# Fitting a helical minibinder to TusA

The site on the sulfur carrier protein TusA, from Pseudomonas paraeruginosa, poses a problem of mixed chemistry. Its largely helical surface sets aromatic and aliphatic side chains beside acidic and basic ones, and a binder has to accommodate them all.

Target sequence: MTHPVDAILDATGLNCPEPVMMLHNKVRDLAPGGLLKVIATDPSTRRDIPKFCVFLGHELVEQQEEAGTYLYWIRKKAD

Starting binder, 84 residues: SKALERRLMRVALQAGRRAEEVAREQDPEGEISAEEALRVIDDVFEENGLLRPVDRERLAAFHDGSSPMFFGFLYYLAQLKALN

Folding the sequences together gives this model.
């Protein structure tokens, strides 16, 4: 199921820690409750992006994988 | 300030790279405990005059399975939050 998103982060071709660095910057630019789609190719993001969300209190709404591509939908915390 | 955030990020990346080096030097598998990683990161922040208290127990809970570079980034976030 697709989600209407407020922004997209293309982190393909990037490796740890660059995807989460870009993610942090992109999330700061979102309004509270904003929905961000992240596209990555580094397999480390499978463990690190969920941890990022928990650490900062954001919601990982959905996570998908497809042949070396990883997709994440993250909702910025409301407060 | 934006300049301080940039310094914190740069130092955090430096600290993560140092923890990676330490892990590879002391362990055949390249593993490092959360406590040792935090000690290495603390030393780098101290050398740069940026060491401040962080919630070490919370940070340690996020270490398992992640690279020292990612852990250094989380440490940066903890430092950044302490400023706010």
């Amino acid at each position: 199921m697709t989600h209407p998103v407020d922004a997209i982060l293309d982190a393909t071709g990037l490796n740890c820690p660059e995807p989460v660095m870009m993610l942090h910057n992109k999330v700061r630019d979102l309004a509270p409750g904003g929905l961000l789609k992240v596209i990555a190719t580094d397999p480390s993001t499978r463990r690190d992006i969920p941890k990022f969300c928990v650490f900062l209190g954001h919601e990982l709404v959905e996570q998908q994988e497809e042949a070396g591509t990883y997709l994440y939908w993250i909702r910025k915390k409301a407060d | 300030s934006k300049a301080l955030e940039r310094r914190l990020m740069r130092v955090a990346l430096q600290a993560g790279r140092r923890a990676e080096e330490v892990a590879r030097e002391q362990d055949p598998e390249g593993e490092i405990s959360a406590e040792e990683a935090l000690r290495v990161i603390d030393d780098v922040f101290e050398e740069n005059g940026l060491l401040r208290p962080v919630d070490r127990e919370r940070l340690a809970a996020f270490h398992d399975g992640s690279s020292p570079m990612f852990f250094g980034f989380l440490y940066y976030l903890a430092q950044l939050k302490a400023l706010n």

All structures and outcomes here are model predictions rather than experimental measurements. Each mutant is compared with its parent, the best design up to that point. Target residues are marked as TusA's, and all others belong to the binder.

## 1. Position 70

Q: What does Phe70→Lys, in helix 4, do?

A: It is expected to reduce affinity greatly. In the parent, the ring lies against TusA's Val20, Asp48 and Lys51. Lysine might pair with the aspartate, but it also brings positive charge toward another lysine and gives up a broad nonpolar face. These costs are inferred, since the mutant cannot be placed reliably on TusA. The parent stays.

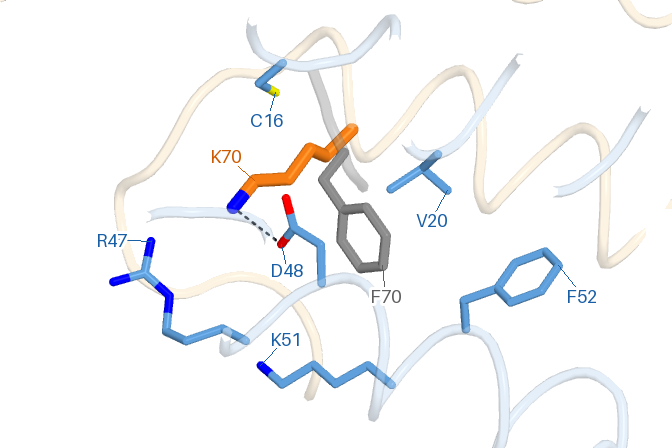
Phe70→Lys, with the old side chain gray, the new one orange, and TusA residues including Val20, Asp48 and Lys51 blue. These views use one predicted model apiece and draw its polar contacts as dashes; the text counts only contacts that most of the models share.

## 2. Positions 59 and 67

Q: How does Leu59→Ile in helix 3 fare alongside Ser67→Tyr in the following loop?

A: Predicted binding is far weaker, and neither substitution is kept. Leu59 rests on TusA's Phe55, while Ser67 only grazes TusA's Cys16. Altered branching could spoil the first contact, or a bulky ring could crowd the second, but there is no trustworthy bound structure to tell these apart.

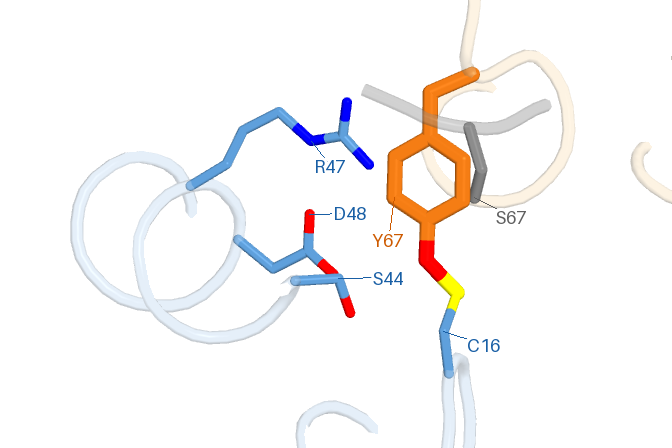
Ser67→Tyr, shown with TusA's Cys16, Ser44, Arg47 and Asp48.

## 3. Positions 5, 65, 69 and 78

Q: What follows from Glu5→Trp in helix 1, Gly65→Glu in the loop, and Met69→Ala and Ala78→Ile in helix 4?

A: The calculation strongly disfavors this mutant, so the parent stands. There, Glu5 forms a salt bridge with TusA's Arg28, Gly65 makes a backbone hydrogen bond to TusA's Arg47, Met69 covers TusA's Pro17, and Ala78 brushes TusA's Phe55. Lost charge pairing, a stiffer loop or altered packing could each contribute, but the mutant's placement is uncertain.

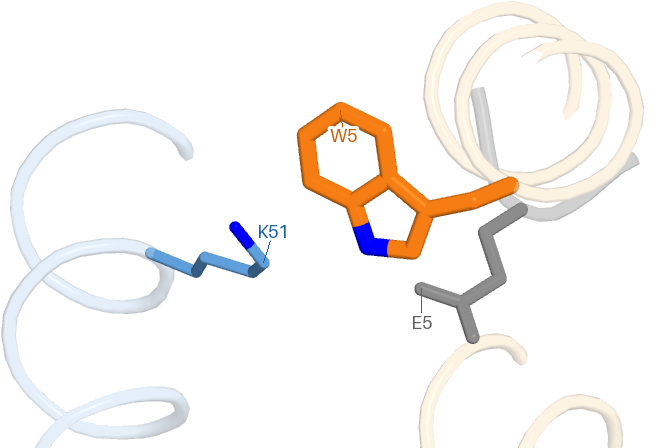
Glu5→Trp and TusA's Lys51, with the old binder laid onto the new pose.

## 4. Position 62

Q: What is the effect of Phe62→Glu in helix 3?

A: It is predicted to diminish binding sharply and is dropped. Phe62 packs against TusA's Lys51, Val54 and Phe55. Glutamate keeps only the backbone hydrogen bond to that lysine, and Ser66 also loses its hydrogen bonds to TusA's Asp48 and Lys51. Complementary charge apparently cannot replace the ring's nonpolar surface.

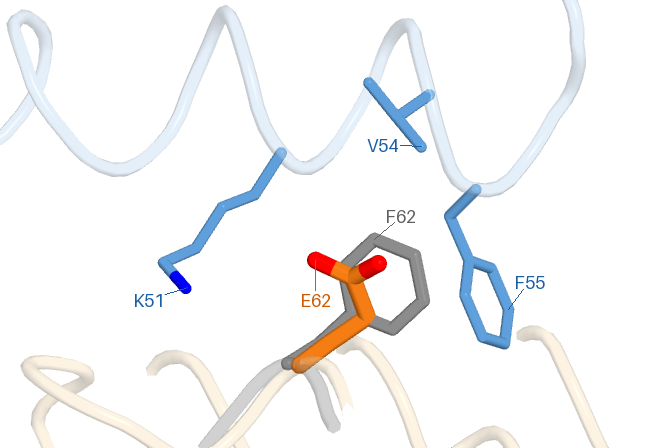
Phe62→Glu beside TusA's Lys51, Val54 and Phe55.

## 5. Positions 2 and 83

Q: What happens with Lys2→Arg and Leu83→Ala, near opposite ends of the chain?

A: Predicted binding is about the same, and the parent is retained. Neither position holds a lasting contact with TusA before or after, which fits the neutral result. Leu77 loses its packing against TusA's Phe52, at no evident cost.

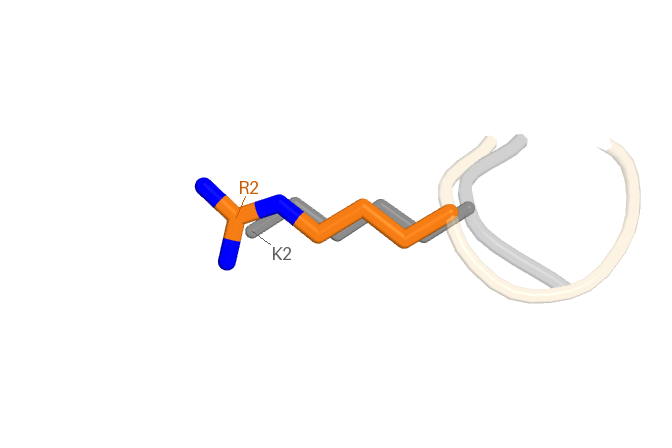
Lys2→Arg, with no TusA residue near enough to draw.

## 6. Position 66

Q: How does the loop substitution Ser66→Gln compare with the parent?

A: It is probably a poorer predicted binder and is set aside. Serine's hydrogen bonds to TusA's Asp48 and Lys51 give way to packing against TusA's Arg47 and Lys51. The backbone hydrogen bonds made by Phe62 and Gly65 vanish too, suggesting that the longer side chain nudges the loop away.

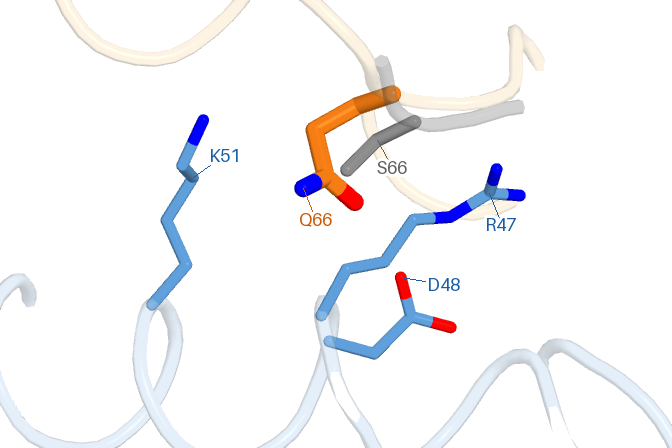
Ser66→Gln among TusA's Arg47, Asp48 and Lys51.

## 7. Positions 66 and 70

Q: What comes of pairing Ser66→Tyr in the loop with Phe70→Glu in helix 4?

A: The pair is expected to reduce affinity severely and is not kept. Both original residues meet TusA's Asp48 and Lys51, whereas the mutant finds no dependable binding arrangement. Tyrosine may be too large for serine's place, and glutamate sacrifices the ring while risking repulsion from that aspartate. Their shares cannot be separated.

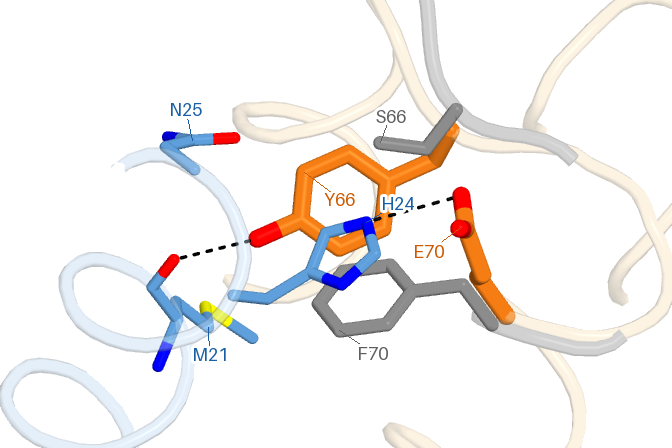
Ser66→Tyr and Phe70→Glu with TusA's Met21, His24 and Asn25, the old binder superimposed on the new pose.

## 8. Positions 76 and 83

Q: What do Tyr76→Phe and Leu83→Ala, both in helix 4, do together?

A: They are predicted to boost binding, and this mutant becomes the parent. Tyr76 hardly reaches TusA's His24, but Phe76 packs against it, and Glu5 gains a hydrogen bond to the same histidine. Meanwhile Phe62 loses its packing on TusA's Lys51, and Ser66 its bond to TusA's Asp48. Position 83 remains off the interface, so a ring that settles better without its hydroxyl is a plausible explanation, though Tyr76→Phe is not tested alone.

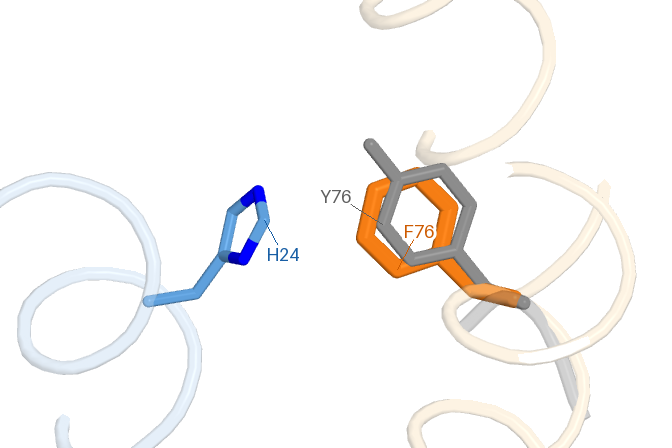
Tyr76→Phe next to TusA's His24.

## 9. Position 64

Q: How does Asp64→Glu, in the loop, fare?

A: It is slightly favored by the calculation and is carried forward. The side chain grows by a methylene and keeps its charge. Both versions make the same backbone hydrogen bond to TusA's Lys51, so the contacts do not explain the gain.

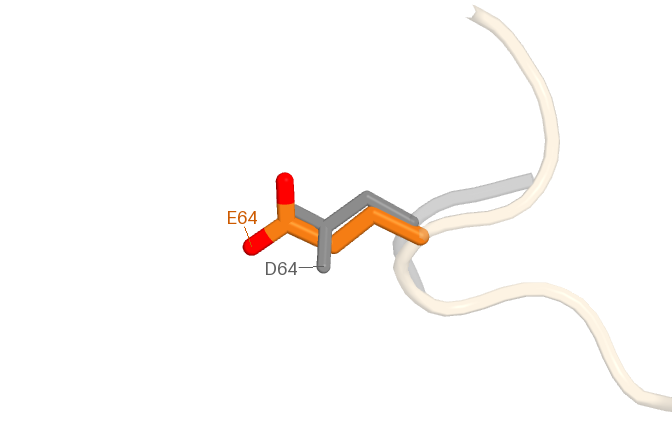
Asp64→Glu, with no TusA residue within drawing range.

## 10. Positions 2, 41, 57 and 81

Q: What results from Lys2→Arg, Ile41→Leu, Glu57→Arg and Lys81→Glu, one in each helix?

A: Predicted binding is slightly stronger, and all four enter the parent. Lys2 by now sits near the like charge of TusA's Arg28. Arginine shares that drawback, but also packs against that residue and forms a salt bridge with TusA's Asp29. Glu81 just skims TusA's Leu56, and positions 41 and 57 make no persistent contact. The salt bridge may help, but no single substitution can be credited, and mutant 5 carries Arg2 without a gain.

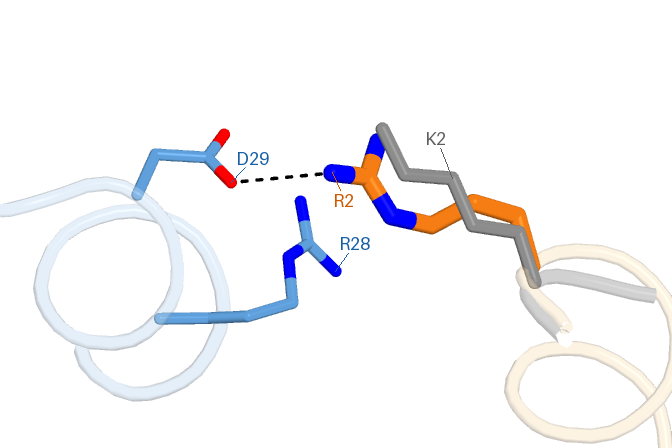
Lys2→Arg alongside TusA's Arg28 and Asp29.

## 11. Positions 73 and 74

Q: What is the outcome of Phe73→Val with Leu74→Ala in helix 4?

A: This is a far poorer predicted binder, so the parent remains. Phe73 spans TusA's Val20, Met21, His24 and Phe52, whereas valine makes only glancing contact with TusA's Pro17, Val20 and Met21. Leu74 leans on TusA's Phe55, which alanine scarcely reaches. Glu5, Leu13 and Phe62 also lose some packing. Shrinking both residues likely leaves the nonpolar center underfilled.

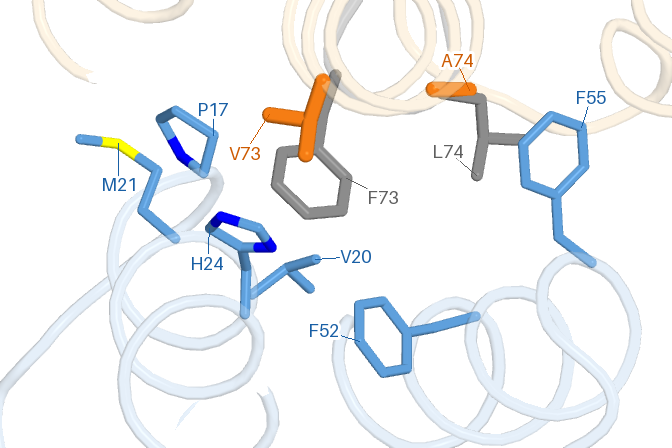
Phe73→Val and Leu74→Ala with TusA's Pro17, Val20, Met21, His24, Phe52 and Phe55.

## 12. Positions 2, 56, 76 and 77

Q: How does a mutant with Arg2→Pro, Arg56→Lys, Phe76→Tyr and Leu77→Pro compare?

A: Predicted binding is much weaker, and none is kept. Leu77 contacts TusA's His24, Phe52, Phe55 and Leu56. Proline there loses both phenylalanines and, lacking a backbone NH, may distort helix 4. Pro2 gives up arginine's contacts, and position 56 stays off the interface. Tyr76 still meets TusA's His24, but Glu5 and Phe73 no longer do. Pro77 is a natural suspect, although it is not isolated.

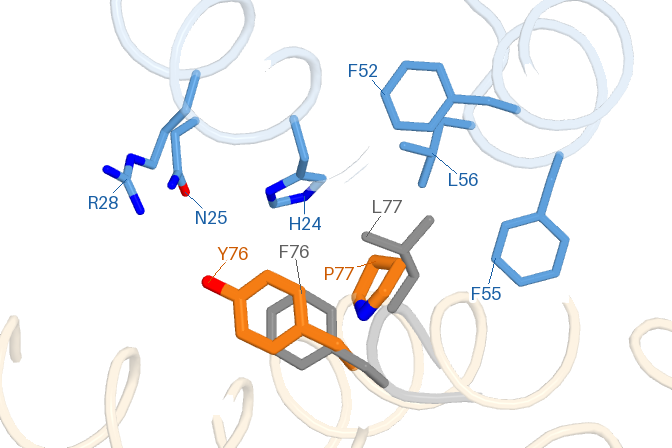
Leu77→Pro and Phe76→Tyr with TusA residues including His24, Phe52, Phe55 and Leu56.

## 13. Positions 6, 19, 69 and 84

Q: What do Arg6→Glu, Ala19→Val, Met69→Gln and Asn84→Gln change?

A: Expected affinity hardly moves, and the parent stays. Positions 6 and 19 in helix 1 and the terminal position 84 have no regular contact with the target. Gln69 covers TusA's Pro17 as methionine does, suggesting that a long polar side chain can serve here. Met9 picks up packing against TusA's His24, with no net benefit.

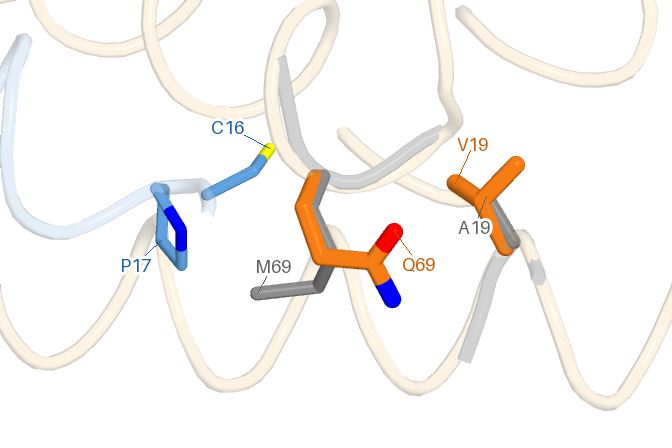
Met69→Gln and Ala19→Val, with TusA's Cys16 and Pro17.

## 14. Positions 2 and 9

Q: What happens when helix 1 takes Arg2→Pro and Met9→Leu?

A: The calculation shows no clear preference, so neither is adopted. Leucine takes over methionine's packing on TusA's Met21. Proline loses the contacts with TusA's Arg28 and Asp29, and Glu5 and Leu13 shed some packing. The Arg2 salt bridge thus looks dispensable, and proline is generally easier to accommodate at the start of a helix than in its middle.

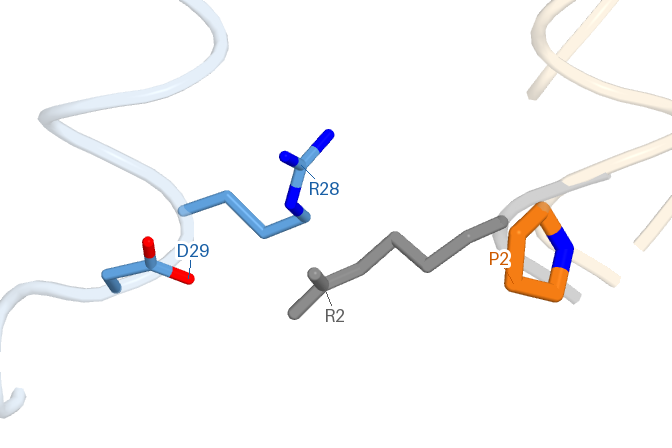
Arg2→Pro, shown with TusA's Arg28 and Asp29.

## 15. Position 76

Q: What does Phe76→Thr, in helix 4, do?

A: It is predicted to diminish binding and is not kept. The ring lies against TusA's His24, while threonine holds no contact with the target. New packing of Glu5 on TusA's Arg28 and Met9 on TusA's His24 does not compensate. Threonine is likely too short, and its branching is also less suited to a helix.

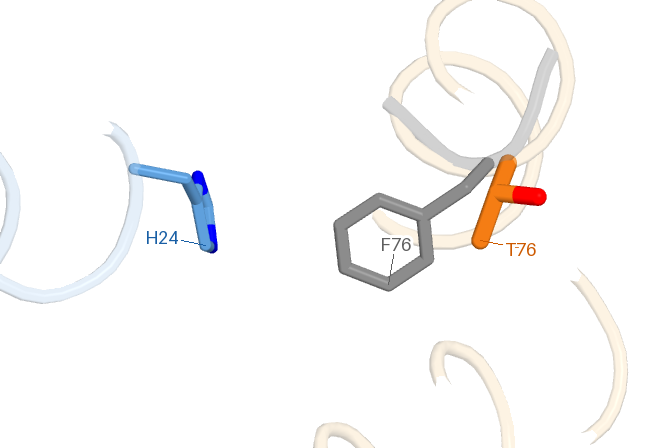
Phe76→Thr with TusA's His24.

## What TusA wants from a binder

The best design is mutant 10, a far better predicted binder than the start. It carries Lys2→Arg, Ile41→Leu, Glu57→Arg, Asp64→Glu, Tyr76→Phe, Lys81→Glu and Leu83→Ala.

Final sequence: SRALERRLMRVALQAGRRAEEVAREQDPEGEISAEEALRVLDDVFEENGLLRPVDRRRLAAFHEGSSPMFFGFLYFLAQLEAAN

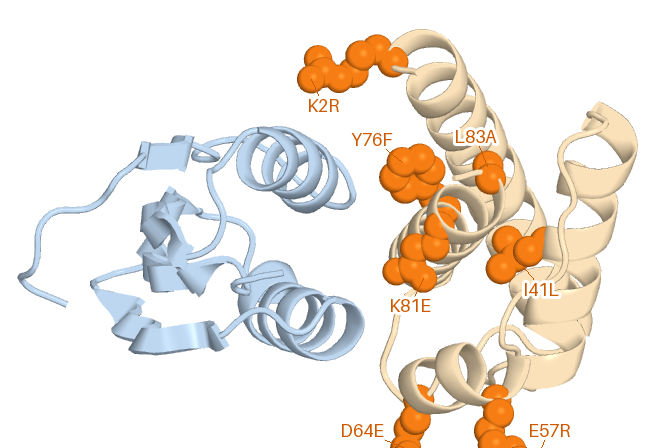
The final complex, with TusA pale blue, the binder pale orange, and side chains that differ from the start as orange spheres.

The predictions favor large nonpolar side chains over TusA's Val20, Met21, His24, Phe52 and Phe55. Helix 4 supplies Phe70, Phe73, Leu74, Phe76 and Leu77, helix 3 adds Leu59 and Phe62, and helix 1 adds Met9 and Leu13. The evidence is most direct for the rings at 62, 70 and 76, each of which is replaced on its own.

At the charged rim, the favored design pairs Glu5 with TusA's Arg28 and hydrogen-bonds to TusA's Arg47 and Lys51 through its loop, with glutamate slightly preferred at 64, glycine retained at 65, and small, polar serine probably preferable at 66. Positions 2, 9 and 69 appear to allow some variety. The predictions argue against putting charge at 62 or 70, shrinking 76 or the pair at 73 and 74, and, less certainly, crowding the loop or placing proline within helix 4.